Biochemist: The target is a bacterial CENP-V/GFA domain-containing protein, and the binder is a 78-residue minibinder. No binding has been measured here: the structures and the effects are all computed.
Target sequence: MTIDTTGKYWVGTHPLDIKAYLRAYVEGMPISAFRLAQCSCSSVDFRVEADADEGCVRRSCARCSTAHFVCDSEEYSAEAELKPWRCKCRSDQANIGVGFSLHDSGDVRWLYVGLRCRKCGTLGCIADWQVKYAPSGHLQDAV
Starting binder sequence: QNFFNDISDEEEERFIRRFLEYSAEHGDEGFDDFYQFQVAYYGYSRANNLFRWLYHQGILSEAQKERWIELYYQRERR

This is the structural model for those sequences.
């Protein structure tokens, strides 16, 4: 698992490279937990829609089409204007990983939704948002 | 289009030039106002991705880095 950092966008060869990317991407707030999104059908490949300003991300499994709002996204979906994500290489499929900054209590302080393009491996963060309520540790199981 | 910013390479380049011009003329003074103008112009997500890029490229001064981090994490999700 190796990230190529020589270009404007970093490139990973493995879905778990999203974790290392997010740790480098985020400054001033440490990521202490990470979860790779996996569909109930075991696929790790998704089409993605997001509204980064509202903090809302929806994944649709590329294998079985099952849709899922990432973490607490559904609570904000009524105001969100979701836009489909597409890579510069024009692929619309990605791996998804979520990095969490946690309070000492284990509640989520901040979360970061990272992608790795399935075709070209380009890494990036599509959305991130604060979680102000508690309890919120269960969001780590809702990726 | 764009993977994470939805901003063209041309617009990104113009932003960088505006920042460098601001910084050359004012140093760190008025950084909050400069930041807020970019947020108003680009929206919260796009503007902060541009500042994060400046951060990682080493273009922000130490004072600007610290202030940007404070401004970024002050945002409430409604």
């Amino acid at each position: 698992m190796t990230i190529d950092t020589t270009g404007k966008y970093w490139v990973g060869t493995h879905p778990l490279d999203i974790k290392a990317y997010l740790r480098a991407y985020v400054e001033g707030m440490p990521i202490s937990a990470f979860r790779l999104a996996q569909c109930s059908c075991s696929s790790v490949d998704f089409r993605v829609e997001a509204d980064a300003d509202e903090g809302c991300v929806r994944r649709s499994c590329a294998r079985c089409s099952t849709a899922h709002f990432v973490c607490d996204s559904e609570e904000y979906s009524a105001e969100a204007e979701l836009k489909p994500w597409r890579c510069k290489c024009r692929s619309d499929q990605a791996n998804i990983g979520v990095g969490f900054s946690l309070h000492d209590s284990g509640d989520v302080r901040w979360l970061y939704v990272g992608l790795r393009c399935r075709k070209c491996g380009t890494l990036g963060c599509i959305a991130d948002w604060q979680v102000k309520y508690a309890p919120s540790g269960h969001l780590q199981d809702a990726v | 289009q764009n993977f994470f910013n939805d901003i063209s390479d041309e617009e990104e380049e113009r932003f960088i030039r505006r920042f460098l011009e601001y910084s050359a003329e004012h140093g760190d003074e008025g950084f909050d106002d400069f930041y807020q103008f970019q947020v108003a112009y680009y929206g919260y997500s796009r503007a902060n991705n541009l500042f994060r890029w400046l951060y990682h490229q080493g273009i922000l001064s130490e004072a600007q880095k610290e202030r940007w981090i404070e401004l970024y994490y002050q945002r409430e999700r409604r």
How does the starting design sit?

Structural biologist: In the model, its N-terminal loop lays F3 and F4 against the target's W85 and the strand residues T122 to I126. On helix 1, D9 and E12 form salt bridges with the target's K8. Helix 3 runs past the target's Y25, E27 and D53, using S45, R52, Y55 and H56. On helix 4, Y72 and Y73 meet the target's W110, and in the C-terminal tail R77 forms a salt bridge with the target's D72.

Biochemist: I'm worried the first step, Y44→W/N49→K on helix 3, might wreck binding. Should I be?

Structural biologist: No, it is predicted to enhance it, so both substitutions enter the parent sequence. Y44 only skirts the target's D53. W44 makes a backbone H-bond to D53 and stacks against W110 and D128. N49 does little near the target's Y25, while the K49 side chain H-bonds to the backbone of C125 and I126. The larger aromatic and the longer polar chain probably both reach more of the target, but their shares can't be separated.

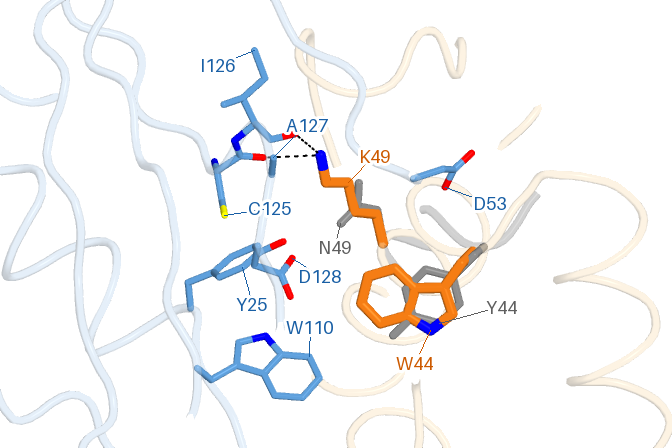
Close-up of Y44→W/N49→K near the target's Y25, D53, W110 and C125 to D128, with the old side chains in gray, the new ones in orange and the target's residues in blue. Each close-up shows one of several predicted models, with close polar atoms joined by dashes; the text goes by what most predictions agree on, which may be fewer bonds.

Biochemist: Does K49→I/R77→W make this binder stickier to the target?

Structural biologist: No, it is predicted to be about equally sticky, and the parent sequence stays. On helix 3, I49 loses K49's H-bonds to the backbone of the target's C125 and I126, and finds no steady partner. In the tail, R77 gives up its salt bridge with the target's D72, but W77 lies against W110, D128, W129 and Q130. The new aromatic packing may offset the lost polar contacts.

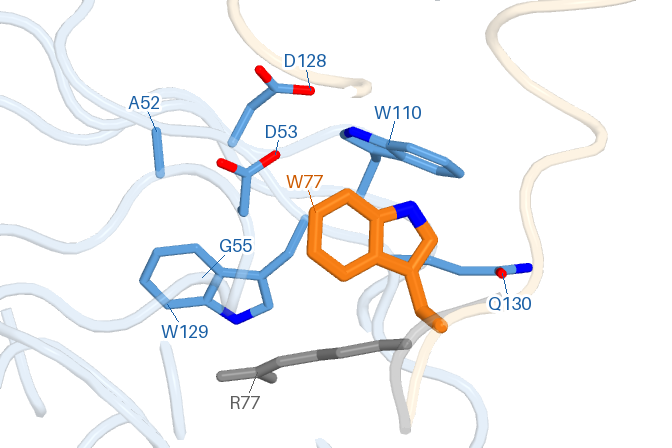
Close-up of R77→W near the target's A52, D53, G55, W110 and D128 to Q130.

Biochemist: Is D6→S/S45→A/K49→R deleterious to binding of the target?

Structural biologist: No; it is predicted to be advantageous, and all three substitutions are carried forward. D6, in the N-terminal loop, has no steady contact, and S6 only comes near the target's Y9. On helix 3, A45 keeps S45's packing on A52 and its backbone H-bond to D53. R49 trades K49's bonds to the C125 and I126 backbone for an H-bond to Y9. Elsewhere, the binder's N5 gains an H-bond to the backbone of I126. The contacts don't show which substitution matters most.

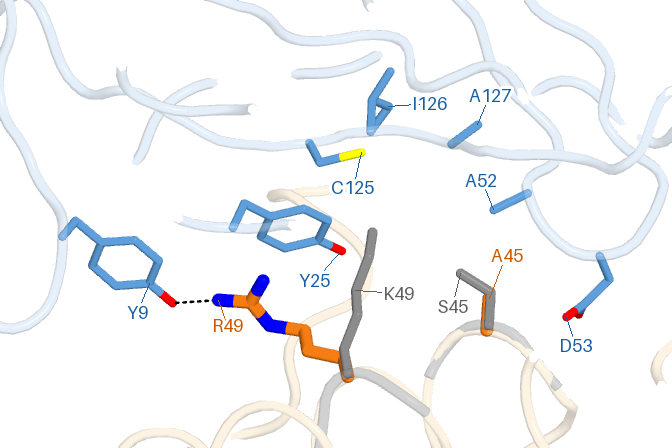
Close-up of S45→A/K49→R near the target's Y9, Y25, A52, D53 and C125 to A127.

Biochemist: I'm worried F3→L/H56→R might wreck binding. Should I be?

Structural biologist: Yes, binding is predicted to worsen, so the parent sequence is unchanged. In the N-terminal loop, F3 packs against the target's Y9, C87, K88 and T122, whereas L3 makes only loose contact around W85 to C87. On helix 3, R56 swaps H56's H-bond to E27 for a salt bridge with it, and adds an H-bond to the backbone of A24. That gain doesn't rescue the pair, perhaps because leucine is smaller than phenylalanine and not aromatic.

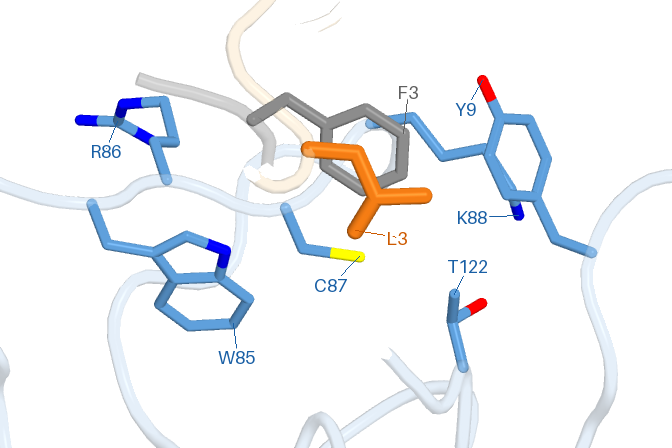
Close-up of F3→L near the target's Y9, W85 to K88 and T122.

Biochemist: Does F3→L/Y73→V make this binder stickier to the target?

Structural biologist: No, it is predicted to be far less sticky, and the parent sequence stands. L3 again loses F3's packing and only comes close to W85. On helix 4, Y73 H-bonds to the target's Y112 and to the backbone of E27, and V73 can do neither, though it still touches M29 and W110. Losing the tyrosine's polar group probably hurts, but F3→L changes at the same time.

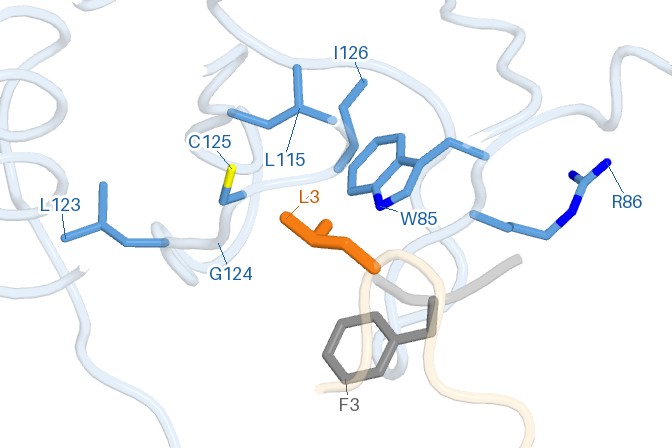
Close-up of F3→L near the target's W85, R86, L115 and L123 to I126.

Biochemist: Is F4→L/H56→R deleterious to binding of the target?

Structural biologist: Yes, it is predicted to be deleterious, and neither substitution is kept. F4, in the N-terminal loop, packs across the target's W85, L115 and L123 to I126. L4 keeps only I126 and adds A50. R56 again forms its salt bridge with E27. The smaller side chain at position 4 may fill this greasy patch less well, though the step doesn't isolate it.

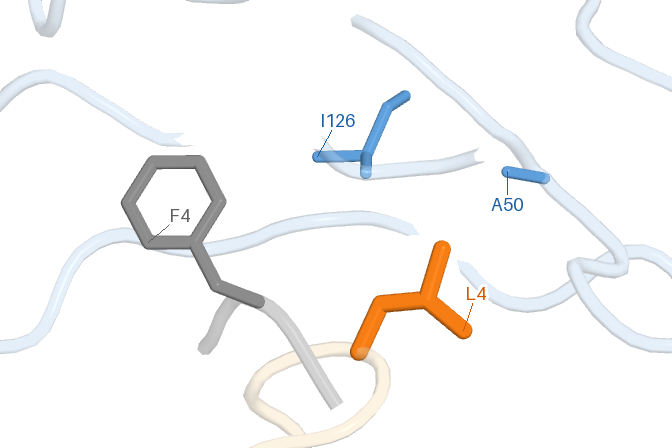
Close-up of F4→L near the target's A50 and I126, with the old binder laid onto the new pose.

Biochemist: I'm worried R52→G/Y72→K might wreck binding. Should I be?

Structural biologist: No, it is predicted to enhance it, and both substitutions join the parent sequence. On helix 3, R52 H-bonds to the target's Y25 and packs on it, and G52 gives all of that up, though the binder's H56 now packs on Y25. On helix 4, Y72 packs on W110 and H-bonds to D128, while K72 forms a salt bridge with D128. Pairing opposite charges there may help. The contacts don't explain why losing R52 is tolerated.

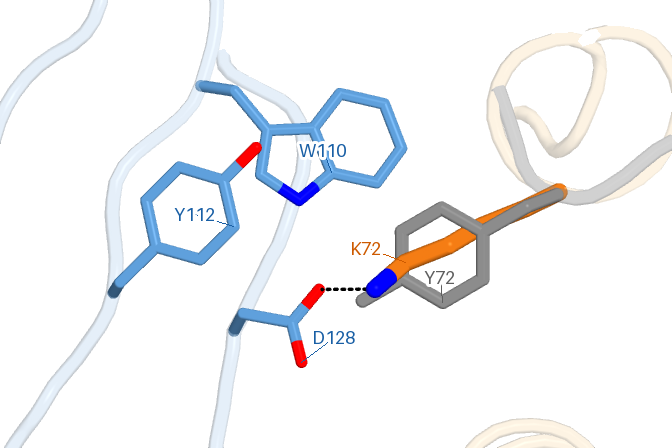
Close-up of Y72→K near the target's W110, Y112 and D128.

Biochemist: Does F4→L/H56→E/K72→Y make this binder stickier to the target?

Structural biologist: No, far less sticky, by prediction, so the parent sequence holds. L4 keeps none of F4's contacts and touches only A50. H56 contacts the target's Y25 and E27, but E56 has no steady partner, plausibly because its negative charge is unwelcome beside E27. Y72 replaces K72's salt bridge with an H-bond to D128. The three effects can't be untangled.

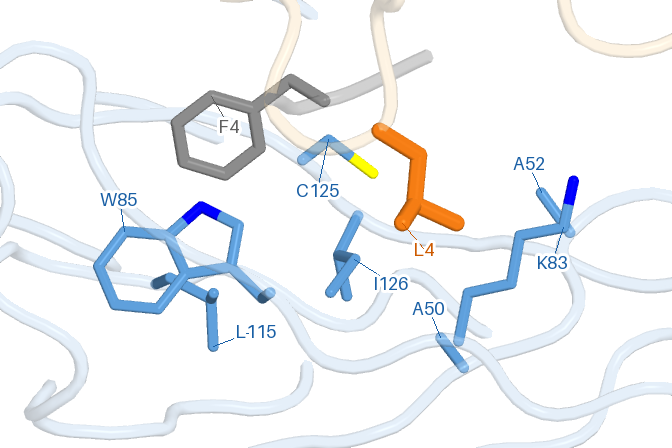
Close-up of F4→L near the target's A50, A52, K83, W85, L115, C125 and I126.

Biochemist: Is N2→F/D9→G/R75→K deleterious to binding of the target?

Structural biologist: Yes, strongly deleterious in the prediction, and the parent sequence remains. In the N-terminal loop, N2 shares a backbone H-bond with the target's R86, and F2 has no steady contact. On helix 1, G9 loses D9's salt bridge with K8. In the tail, K75 loses R75's H-bond to the backbone of D53. The binder's F3 also leaves Y9, C87 and K88. Glycine's lack of charge explains the loss at K8, but not how much it contributes overall.

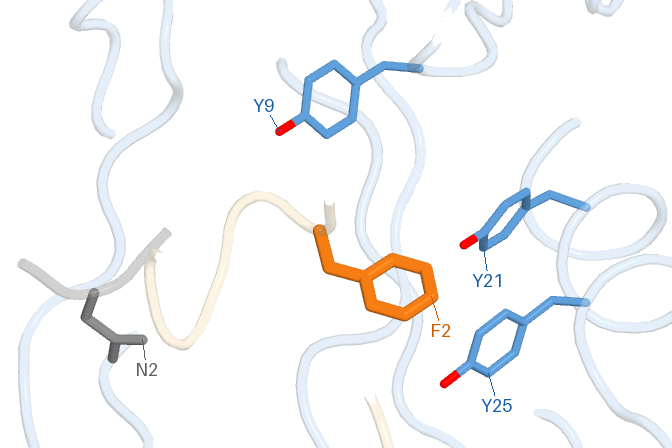
Close-up of N2→F near the target's Y9, Y21 and Y25, with the old binder laid onto the new pose.

Biochemist: I'm worried I69→M/R77→S might wreck binding. Should I be?

Structural biologist: Yes, binding is predicted to worsen by a wide margin, and the parent sequence is kept. On helix 4, I69 packs on the target's E27 and G28, and M69 holds only E27. In the tail, R77 forms a salt bridge with D72, H-bonds to the backbone of G55 and packs on Y76 and W129. S77 merely approaches K132. Serine is probably too short and uncharged to replace arginine here, though I69→M may contribute.

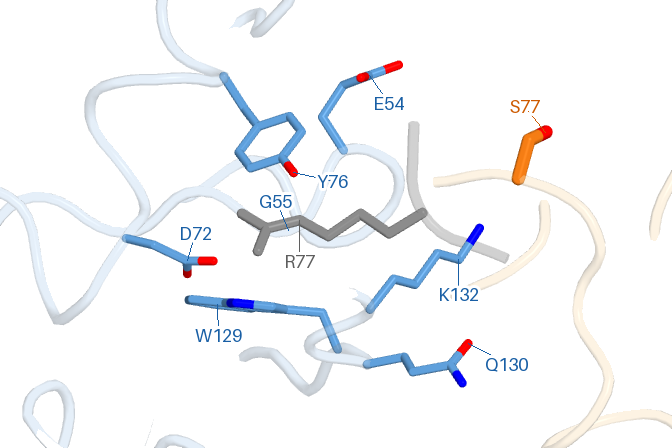
Close-up of R77→S near the target's E54, G55, D72, Y76, W129, Q130 and K132.

Biochemist: Does F4→R/R77→H/R78→K make this binder stickier to the target?

Structural biologist: No, it is predicted to be far less sticky, and nothing is carried forward. The model doesn't settle on a dependable arrangement, so there are no new contacts to read. What is at stake is F4's packing on W85, L115 and L123 to I126, and R77's salt bridge with D72. R78 does little beyond nearing Y76. A charged arginine probably suits F4's greasy surroundings poorly, but that is only one of three changes.

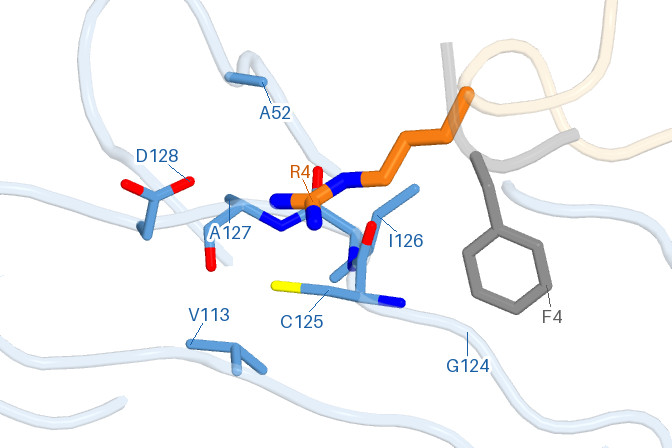
Close-up of F4→R near the target's A52, V113 and G124 to D128, with the variant laid onto the earlier design's pose.

Biochemist: Is W44→S/K72→V deleterious to binding of the target?

Structural biologist: Yes, markedly deleterious by prediction, so the parent sequence stays put. On helix 3, S44 keeps the backbone H-bond to the target's D53 but loses W44's packing on W110. On helix 4, V72 loses K72's salt bridge with D128, although the binder's R75 turns to pair with D128 instead. Serine has no aromatic surface and valine no charge, so both may cost something.

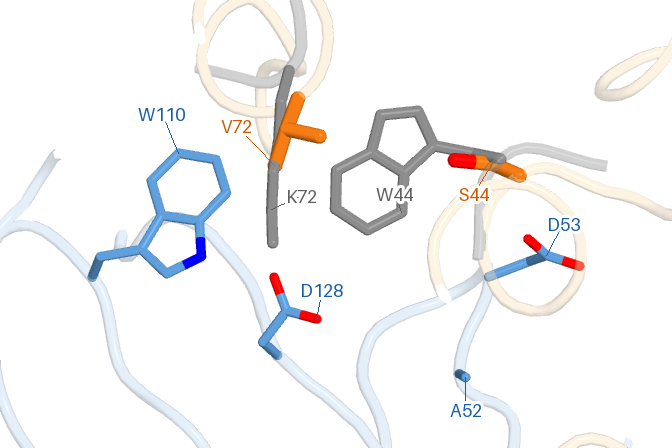
Close-up of W44→S/K72→V near the target's A52, D53, W110 and D128.

Biochemist: I'm worried F4→L/R75→S might wreck binding. Should I be?

Structural biologist: Yes, a large loss is predicted, and the parent sequence is retained. The binder settles in a shifted pose. L4 keeps only W85 from F4's wide set of partners, and S75 no longer H-bonds to the backbone of the target's D53. The binder's R77 reaches the A52 and D53 backbone instead. Leucine's smaller surface may again be part of the problem, alongside the shortened residue 75.

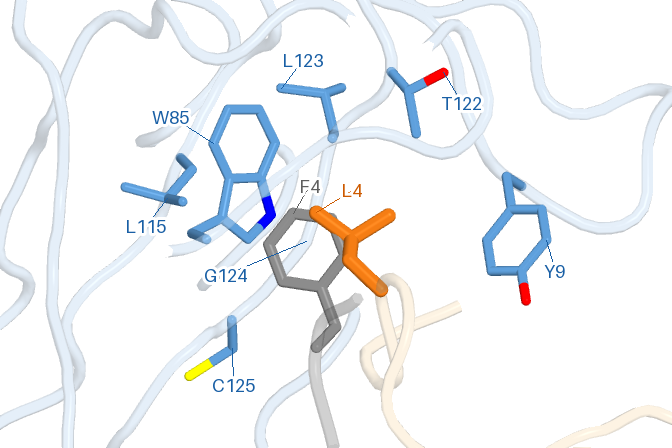
Close-up of F4→L near the target's Y9, W85, L115 and T122 to C125.

Biochemist: Does F3→M/Y73→R make this binder stickier to the target?

Structural biologist: No, far less sticky, the prediction says, and the parent sequence is untouched. M3 keeps F3's packing on Y9, C87, K88 and T122, so those contacts don't account for the drop. On helix 4, R73 loses Y73's H-bond to Y112 and its packing there, but still packs on M29 and W110 and H-bonds to the backbone of G28. Replacing a neutral aromatic with a charged chain may be the costlier change.

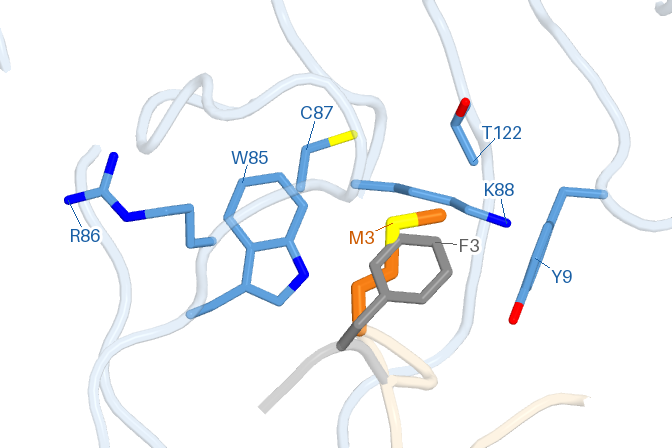
Close-up of F3→M near the target's Y9, W85 to K88 and T122.

Biochemist: Is D9→S/Y55→H deleterious to binding of the target?

Structural biologist: Yes, it is predicted to be deleterious, and neither substitution is adopted. On helix 1, S9 lacks the negative charge that D9 pairs with the target's K8. On helix 3, H55 keeps Y55's H-bond to E27 and its packing there, yet the neighboring H56 of the binder loses its contacts with Y25 and E27. The lost charge pair is a likely cost, but not an isolated one.

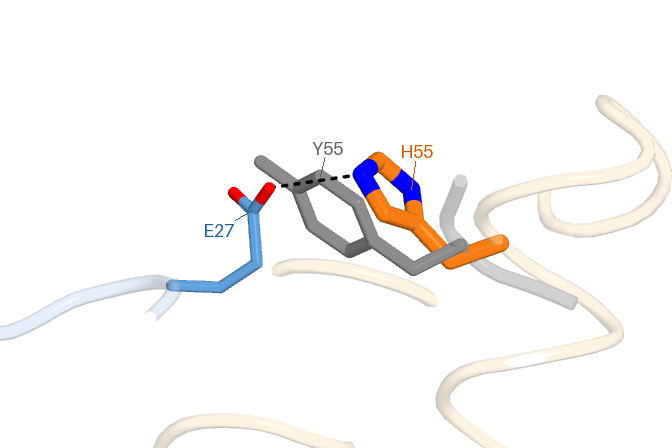
Close-up of Y55→H near the target's E27.

Biochemist: I'm worried N2→R/W44→Y/I69→Q might wreck binding. Should I be?

Structural biologist: Yes, binding is predicted to worsen greatly, so the parent sequence carries on. R2 loses N2's backbone H-bond with R86 and only nears K83 and P84, where more positive charge is probably no help. Y44 keeps the backbone H-bond to D53 but not W44's packing on W110. On helix 4, Q69 keeps E27 and drops G28. The binder's F3 also loses most of its packing.

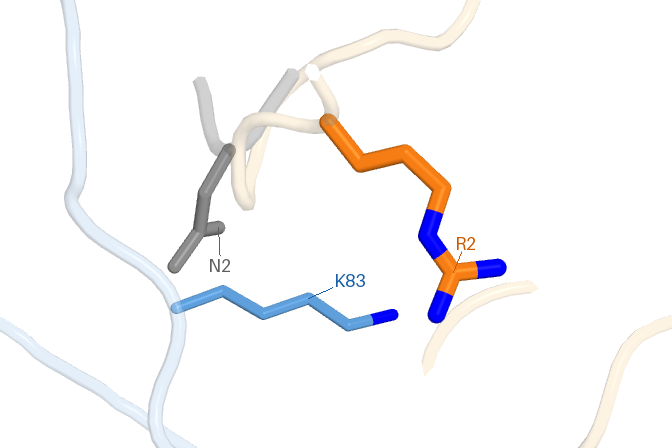
Close-up of N2→R near the target's K83, with the old binder laid onto the new pose.

Biochemist: Does Y55→F/R77→K make this binder stickier to the target?

Structural biologist: No, about equally sticky, as predicted, and the parent sequence is unchanged. F55 loses Y55's H-bond to the target's E27 but still packs on it. K77 gives up R77's salt bridge with D72 and its packing on Y76 and W129, then forms a salt bridge with E54. Keeping a positive charge in this acidic corner may be what softens the exchange.

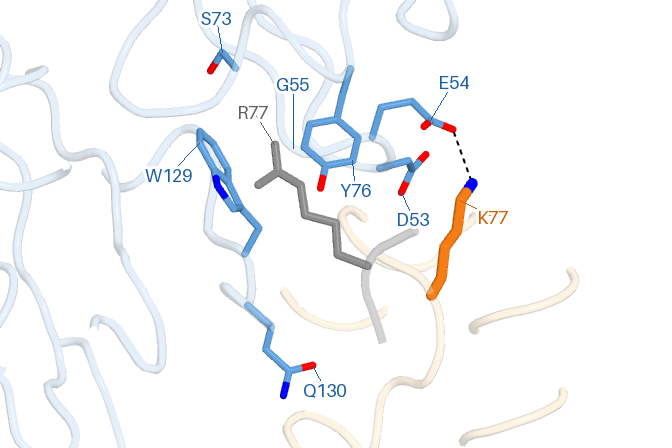
Close-up of R77→K near the target's D53 to G55, S73, Y76, W129 and Q130.

Biochemist: Is A45→H/Y55→H/R78→K deleterious to binding of the target?

Structural biologist: Yes, deleterious by prediction, and the parent sequence stays. H45 keeps A45's packing on A52 and backbone H-bond to D53, and adds A127. K78 gains a salt bridge with E54. H55 still contacts E27, but the binder's H56 again loses Y25 and E27, as it does with D9→S/Y55→H. Histidine at 55 may therefore disturb its neighbor, though no step tests it alone.

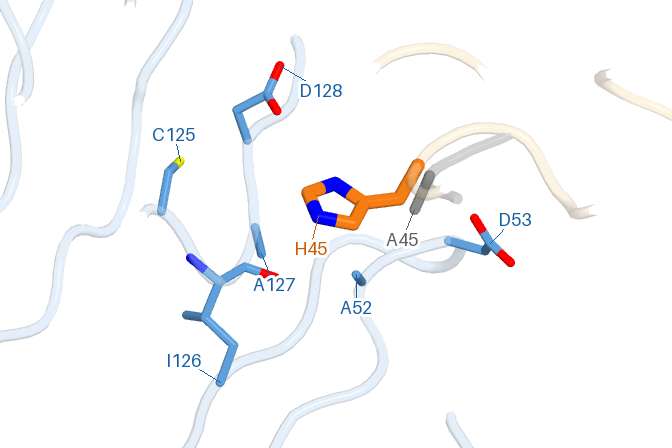
Close-up of A45→H near the target's A52, D53 and C125 to D128.

Biochemist: I'm worried W44→Y/A45→S might wreck binding. Should I be?

Structural biologist: Yes, a large loss of binding is predicted, and the parent sequence is kept. Y44 loses both W44's backbone H-bond to D53 and its packing on W110. S45 keeps every contact A45 makes. The smaller aromatic at 44 is therefore the likelier culprit, though the pair is only tested together.

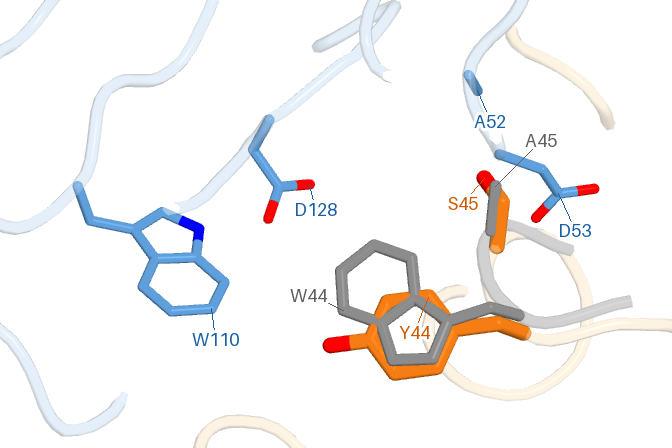
Close-up of W44→Y/A45→S near the target's A52, D53, W110 and D128.

Biochemist: Which sequence comes out best overall?

Structural biologist: The parent sequence set by R52→G/Y72→K. It differs from the start by D6→S/Y44→W/S45→A/N49→R/R52→G/Y72→K and is predicted to bind far better.
Final binder sequence: QNFFNSISDEEEERFIRRFLEYSAEHGDEGFDDFYQFQVAYYGWARANRLFGWLYHQGILSEAQKERWIELKYQRERR

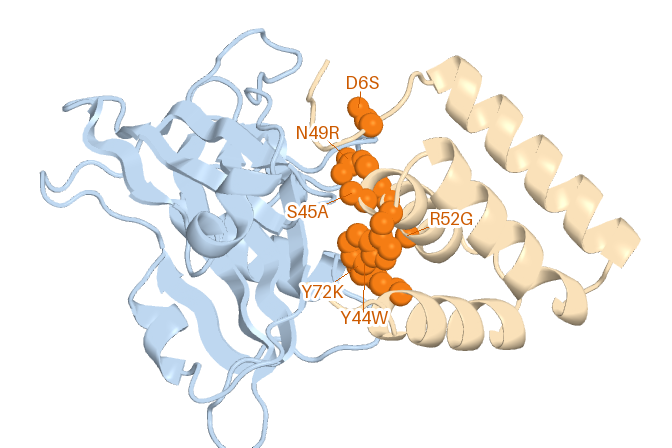
The whole final complex, with the target in pale blue, the binder in pale orange and the side chains that differ from the start as orange spheres.

Biochemist: So what does this target want from a binder?

Structural biologist: The predictions favor large aromatics in the N-terminal loop. F4 covers the greasy patch around W85, L115 and I126, and every step replacing it, with leucine or arginine, scores worse. F3 looks similar, but methionine keeps its contacts, so the case is less clear. On helix 3, they favor tryptophan at 44 against W110, since tyrosine and serine both come with large losses. Position 55 seems to accept tyrosine or phenylalanine beside E27 better than histidine, and H56 is best left alone.

Charge should oppose charge: D9 faces K8, and K72 faces D128. Y73 on helix 4 appears to need both its ring and its polar group. At 77, a long or bulky side chain seems to serve, as arginine, lysine and tryptophan hold up where serine does not. Position 49 looks forgiving.

What to avoid is shrinking the aromatics, placing a negative charge beside E27, or cutting the tail's reach at 75 and 77. Most of these substitutions arrive in combination, so each lesson is a lean, not a proof.